# Reshaping a minibinder against an Acinetobacter DUF1311 protein

The binder covered a mostly helical surface on a DUF1311 domain-containing protein from Acinetobacter stercoris, where hydrophobic side chains lay among polar and charged ones. All structures and binding changes here were computed, and none was checked by experiment.

Target sequence: MAFCAVLSLFNTAYADSICDQIEELAGKIMFERQSGLPLNEAIKQSEIIKEKAQEISETNPQSSKMGLFVAKLSYDLTQEAYRQPFYDGENGKNLAVEKYRQDAKFMCMQDRSKE

Starting binder, 77 residues: MTKEEKLAEFKEKLGERFMARNRKENEERGIPSFAAIVSDPEYRKKFSPEEKKKALASVVESAINFMEVHAEMLKEQ

This is the structural model for those sequences.
């Protein structure tokens, strides 16, 4: 009872929009990997985020810095996803996606908790 | 209010505004739930390849929206 209530409050009070974004990017990346998308195509999304962050660097330098951080993580997540196993079965593909989402969010939350 | 409390409040408001913007845009465009598309193969089967591509593409657009909402909130301070 108390444990479940604490987790609920923790999720609400500790929500981090950057880590939610990272979880979504990780899910997309691994889903595409397991769907057969080549690495060179998967990298393009990281380039799009980076270009947007660069476009606003002079007018919105703090937002640009945050965007560059997200782009770097997207790039790293993409390269790591393509080092992990490819699965032929639907169940293996789904588990790979869910685990990658959870791992990415957990690592993001750990890193953010050190601030 | 401390600096730490002000930062936490800013991050919470950022998250709330960002999520609301994404939800509104997806609803207006009829974009399927991204989380359901990637997690649930039975839900995934309901949608055309084009609809699935839109749901996946919306994740990148969400990252761009996040930067825009952040910039807007900084200007309001």

Each candidate was compared with the template, the best design up to that point. Target residues are labelled as such, and all others belong to the binder.

## The faces of helices 2 and 4

My read on L14→N, A35→W, V38→S and S39→H was a large predicted loss of affinity. In helix 2, V38 had packed against target F31 and V97, but the smaller, polar serine reached only F31. H39 kept a hydrogen bond to target E98, W35 leaned on target R101, and N14 made no steady contact. Thinner hydrophobic packing may have contributed.

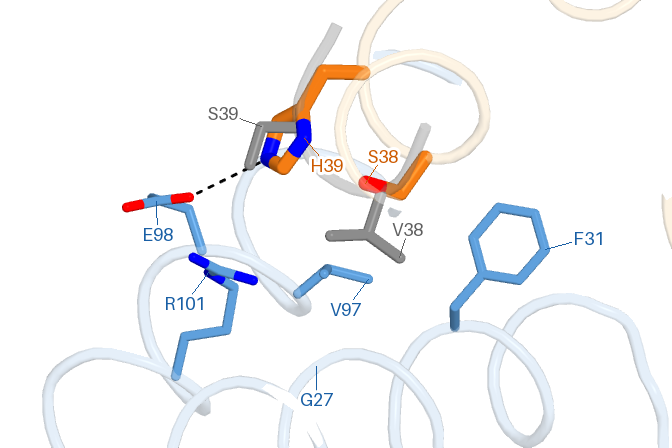
V38→S and S39→H near target F31, V97 and E98, with old side chains in gray, new ones in orange and target residues in blue. Only one of the repeated predictions is pictured each time, with dashes for its possible hydrogen bonds; a bond that most other predictions lack is treated as absent in the text.

With I37→E, V59→A, S62→T and F66→I, the predicted interaction was severely undermined, and no reliable pose emerged. In helix 4, V59 had rested on target E24, L25 and K28, and F66 on target S17, I18 and M66. Shrinking both plausibly removed too much packing.

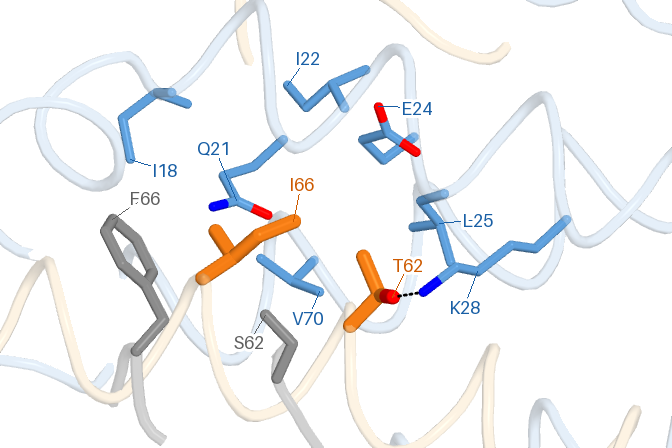
F66→I and S62→T near target I18, Q21 and E24.

The candidate with F34→A and E68→Q behaved as a weaker binder in the prediction, and its pose shifted. Alanine only grazed the surface that the F34 ring had covered at target E24, G27 and K28. Neutral Q68 lost the salt bridge to target K52. Either loss could have mattered.

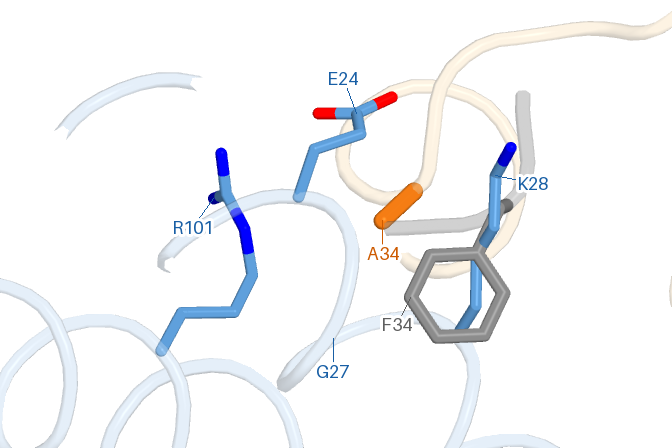
F34→A beside target E24, G27 and K28.

Once the binder underwent H70→Q, its complex was expected to form less readily. Late in helix 4, histidine had packed against target Q62, S63 and M66 and hydrogen-bonded to S63. Glutamine kept only the S63 packing, suggesting that a flexible amide could not replace the flat, polar ring.

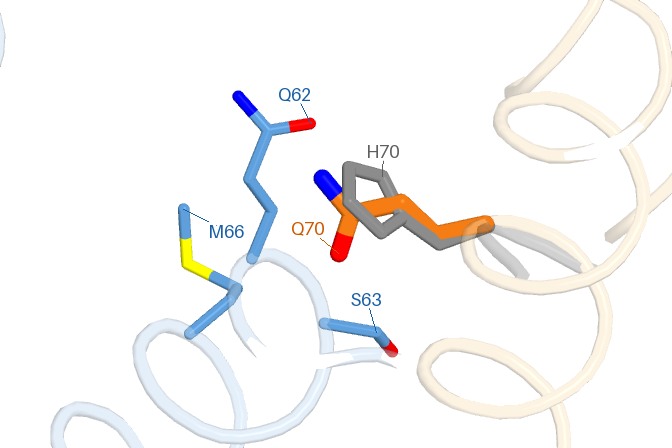
H70→Q beside target Q62, S63 and M66.

## Around target S17 and Q21

For F18→H, the predicted binding call was an improvement. This helix 1 phenylalanine had only brushed target S17 and Q21, whereas histidine packed against Q21 and hydrogen-bonded to it. A ring bearing polar nitrogens apparently suited the glutamine better. This candidate became the template.

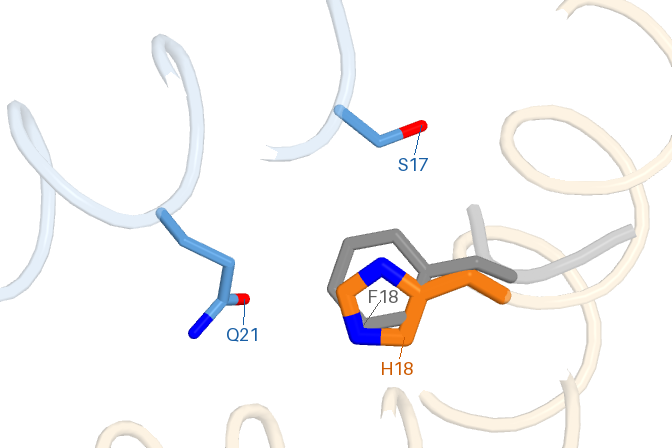
F18→H beside target S17 and Q21.

Assessed next, the candidate with F47→Y and F66→Y was predicted to bind more strongly than the template. Y66 retained the packing of phenylalanine, extended it to target Q21, and added hydrogen bonds to target S17 and the backbone of target I18. Loop position 47 made no steady contact before or after, so the new hydroxyl at 66 was the likelier cause, though it was not tested alone. Both substitutions were carried forward.

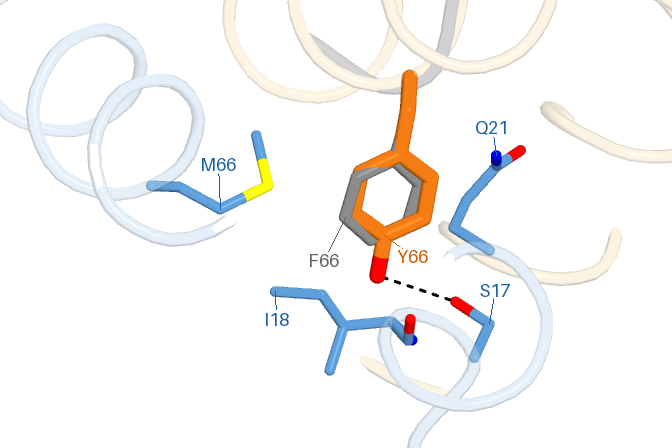
F66→Y among target S17, I18, Q21 and M66.

## The central patch and the end of helix 4

I read E5→F, R44→Y, V59→W and L74→Y as a probable steep drop in affinity. No dependable pose was found. Tryptophan may have been too bulky for the place valine filled against target L25 and K28, but R44 in helix 3 and L74 near target Q62 had changed too.

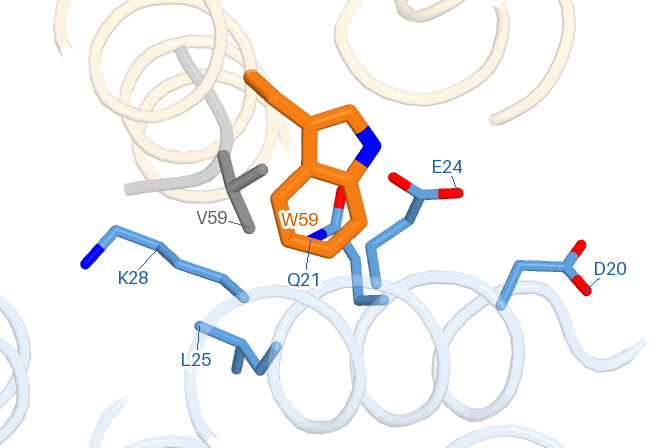
V59→W near target E24, L25 and K28.

N22→F and F34→Y left the predicted interaction essentially undisturbed. Y34 kept a ring against target K28 and hydrogen-bonded to the backbone of target E24, but no longer packed on target G27. F22 found no steady partner. Gains and losses seemed to balance, and the template stayed.

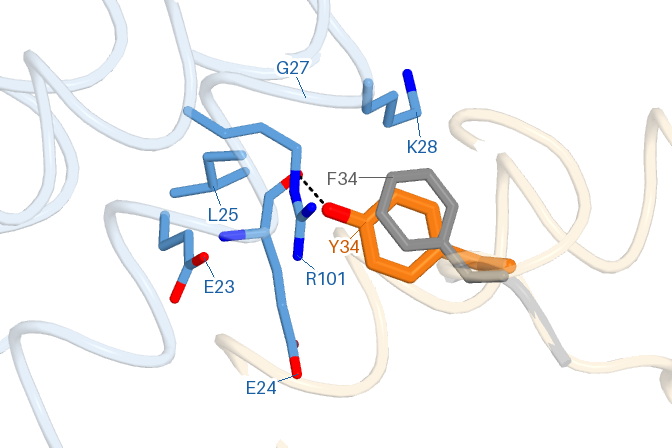
F34→Y near target E24, G27 and K28.

The A35→E and L56→S candidate was modelled as a badly compromised binder. In helix 4, S56 traded leucine's packing on target K28 and F31 for hydrogen bonds to target E32 and Q45, while E35 made no steady contact. The pose shifted, and A71 lost its backbone hydrogen bond to target S63. Neither substitution could be blamed alone.

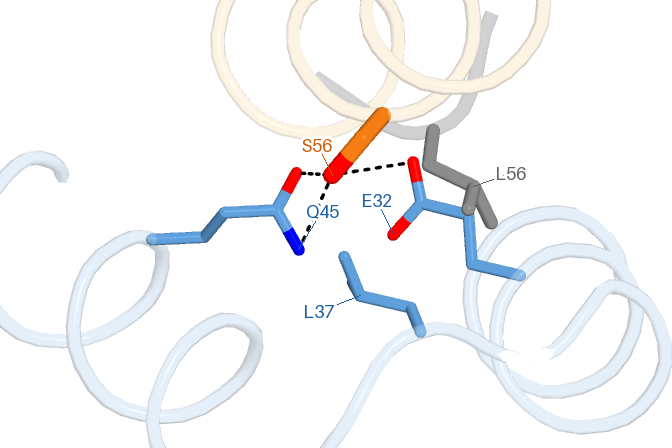
L56→S near target E32 and Q45.

With H70→K in the binder, the complex was predicted to form far less readily. Lysine held none of histidine's contacts, and Y66 lost its hydrogen bond to target S17. As with glutamine, a flexible chain seemed a poor substitute for the ring.

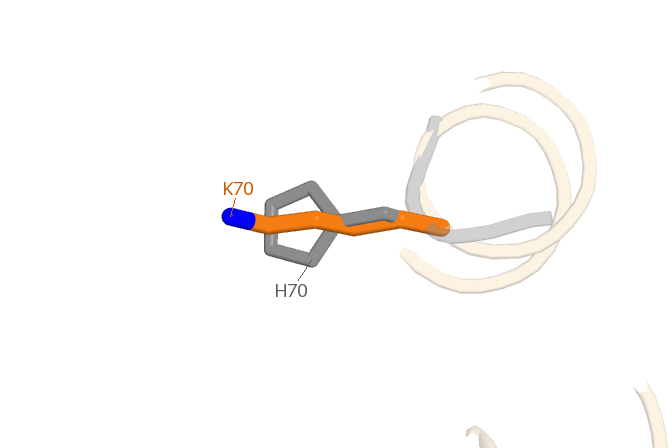
H70→K, with no target residue near enough to be drawn.

## Helix 1 and the contacts beyond it

For K11→D, I37→L, V38→L and L56→S, the computed call was stronger binding. K11 had formed a salt bridge with target D16 but sat near the like charge of target R112. The short aspartate hydrogen-bonded to target S17, including its backbone, despite lying close to the negative D16.

L38 packed on target V97 and R101, L37 had no steady contact, and S56 packed on target F31 and E32 and hydrogen-bonded to E32. Since L56→S had also appeared in a much weaker candidate, its value was unclear. All four substitutions entered the template.

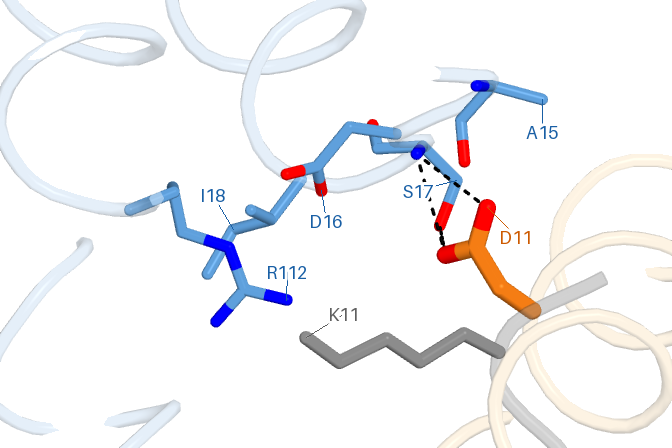
K11→D near target D16, S17 and R112.

When K52→R, Y66→N, M67→L and E68→D were assessed together, predicted binding fell far below the template's. N66 still hydrogen-bonded to target S17 but lost all of tyrosine's packing. L67 preserved methionine's contacts, D68 kept the salt bridge to target K52, and R52 had no steady partner. The missing ring was the leading suspect.

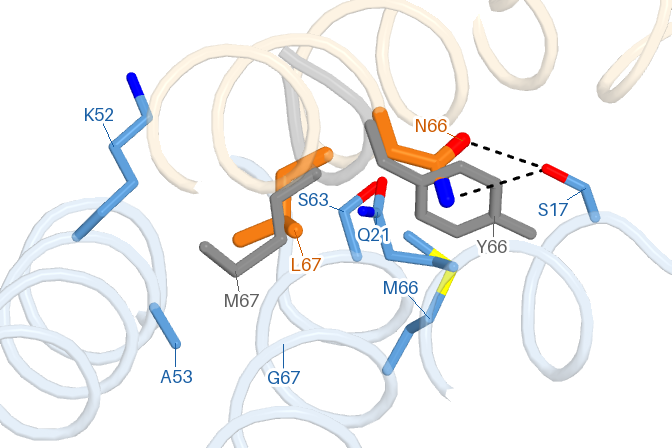
M67→L and Y66→N near target S17, K52, A53 and M66.

My reading of D11→E and L14→P was a large loss in computed affinity. Glutamate, one carbon longer, kept none of aspartate's contacts with target D16 and S17. Proline, like leucine, only brushed target S17, but it lacks a backbone NH and may have distorted helix 1.

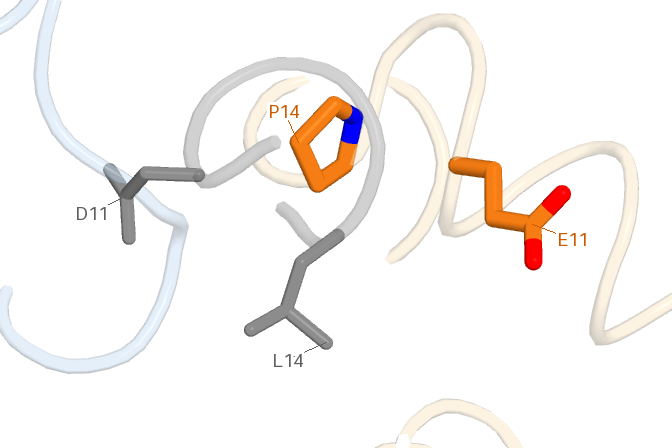
D11→E and L14→P, with no target residue near enough to be drawn.

H18→M, R44→K, K52→N and A71→N sharply undermined the modelled interaction, leaving no trustworthy pose. Methionine could not be expected to reproduce the H18 hydrogen bond to target Q21, and asparagine may have crowded the spot where A71 met target N60 and S63. The cause remained unresolved.

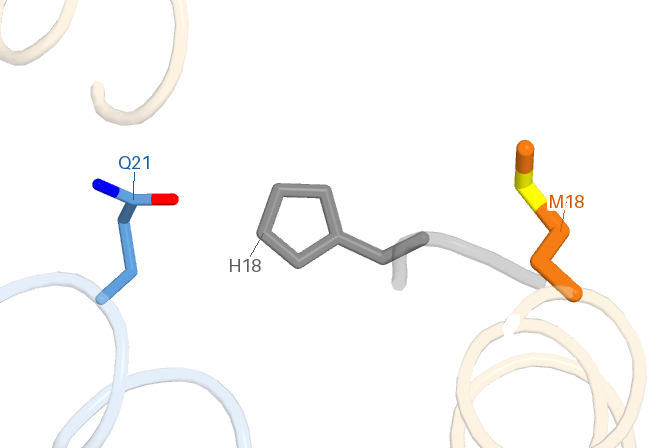
H18→M beside target Q21.

## The hydrophobic face and its rim

The F34→M candidate came out as a poorer binder in the prediction. Methionine still packed on target K28 and F31 but lost target G27, and the E68 salt bridge also disappeared. With the alanine and tyrosine results, this suggested that a flat ring best covered the surface left open by the glycine.

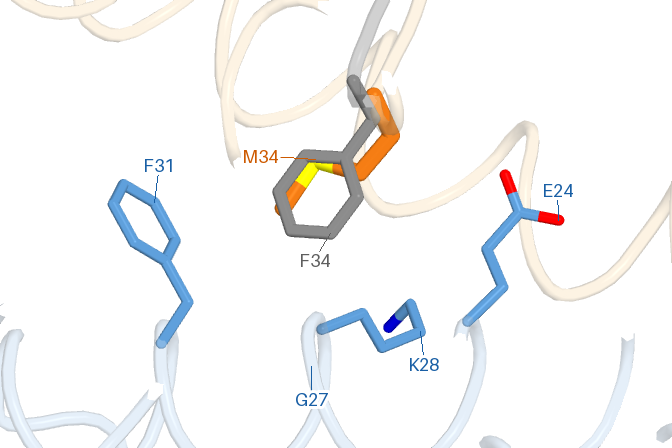
F34→M near target G27, K28 and F31.

After L14→A and V60→L, the complex was expected to form less readily. Position 14 still only grazed target S17. In helix 4, L60 kept target I49 but exchanged target Q45 for I48, and H70 lost its hold on target S63. The larger side chain may have nudged the helix.

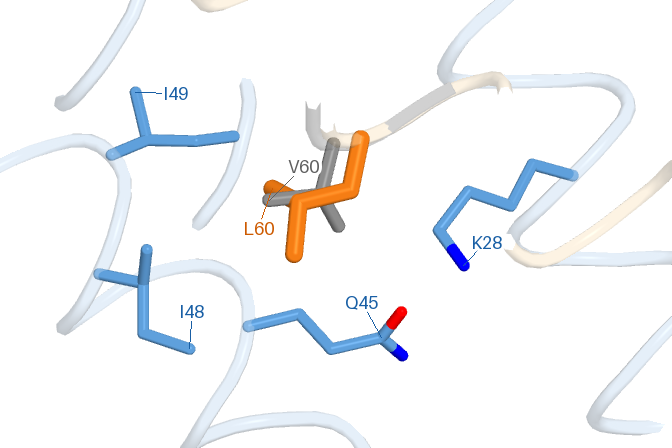
V60→L near target Q45, I48 and I49.

For G15→K and A57→P, the call was greatly weakened predicted binding, with no credible pose. Both original residues had only skimmed the target, so lost contacts explained little. Lysine may have crowded target S17, or proline may have disrupted helix 4.

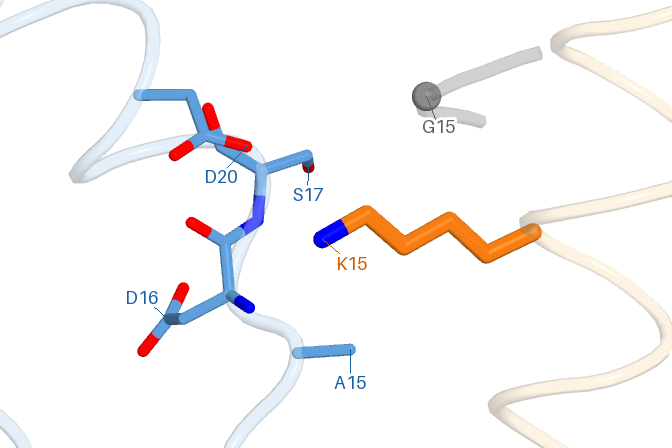
G15→K near target D16, S17 and D20.

Assessed on its own, D11→Y was predicted to bind less strongly than the template. Tyrosine packed on target Y14 and M66 but gave up the hydrogen bonds to target S17, and H70 lost its bond to target S63. The added packing apparently did not repay those polar contacts.

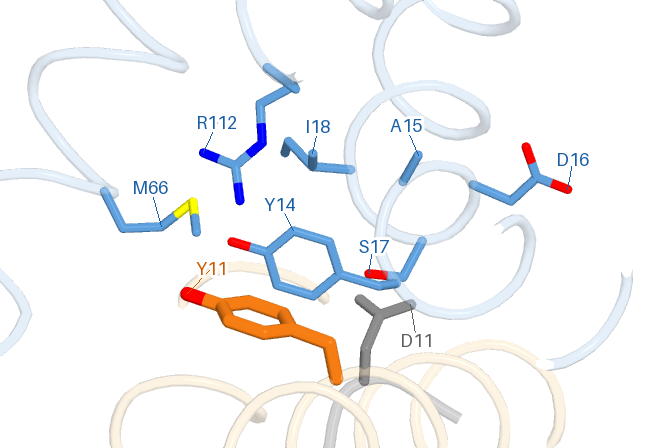
D11→Y near target Y14, S17 and M66.

## The interface as a whole

The best design carried K11→D, F18→H, I37→L, V38→L, F47→Y, L56→S and F66→Y. It had a confidently modelled interface and was predicted to bind far better than the starting binder.

Final sequence: MTKEEKLAEFDEKLGERHMARNRKENEERGIPSFAALLSDPEYRKKYSPEEKKKASASVVESAINYMEVHAEMLKEQ

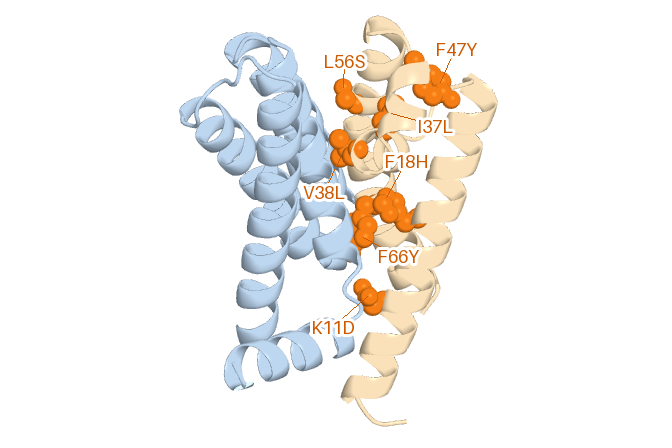
The final complex, with the target in pale blue, the binder in pale orange and side chains that differ from the start as orange spheres.

The predictions favored short or ring-shaped hydrogen-bonding side chains around target S17 and Q21: aspartate at binder position 11, histidine at 18 and tyrosine at 66. They also favored an aromatic ring at 34, against target G27 and K28, and histidine at 70, against target S63 and M66.

Between these sites, the preferred design used compact V59, V60 and A63 over target L25 and I49, M67 against target A53, and an acid at 68 for target K52. L38 reached target V97, and S56 bonded to target E32. These preferences were less certain, since none of these positions was changed alone.

The predictions argued against flexible replacements for the rings at 34 and 70, and against tyrosine at 11. On evidence from combined substitutions only, they also discouraged removing the ring at 66, resizing the valines at 59 and 60, and placing proline within the helices.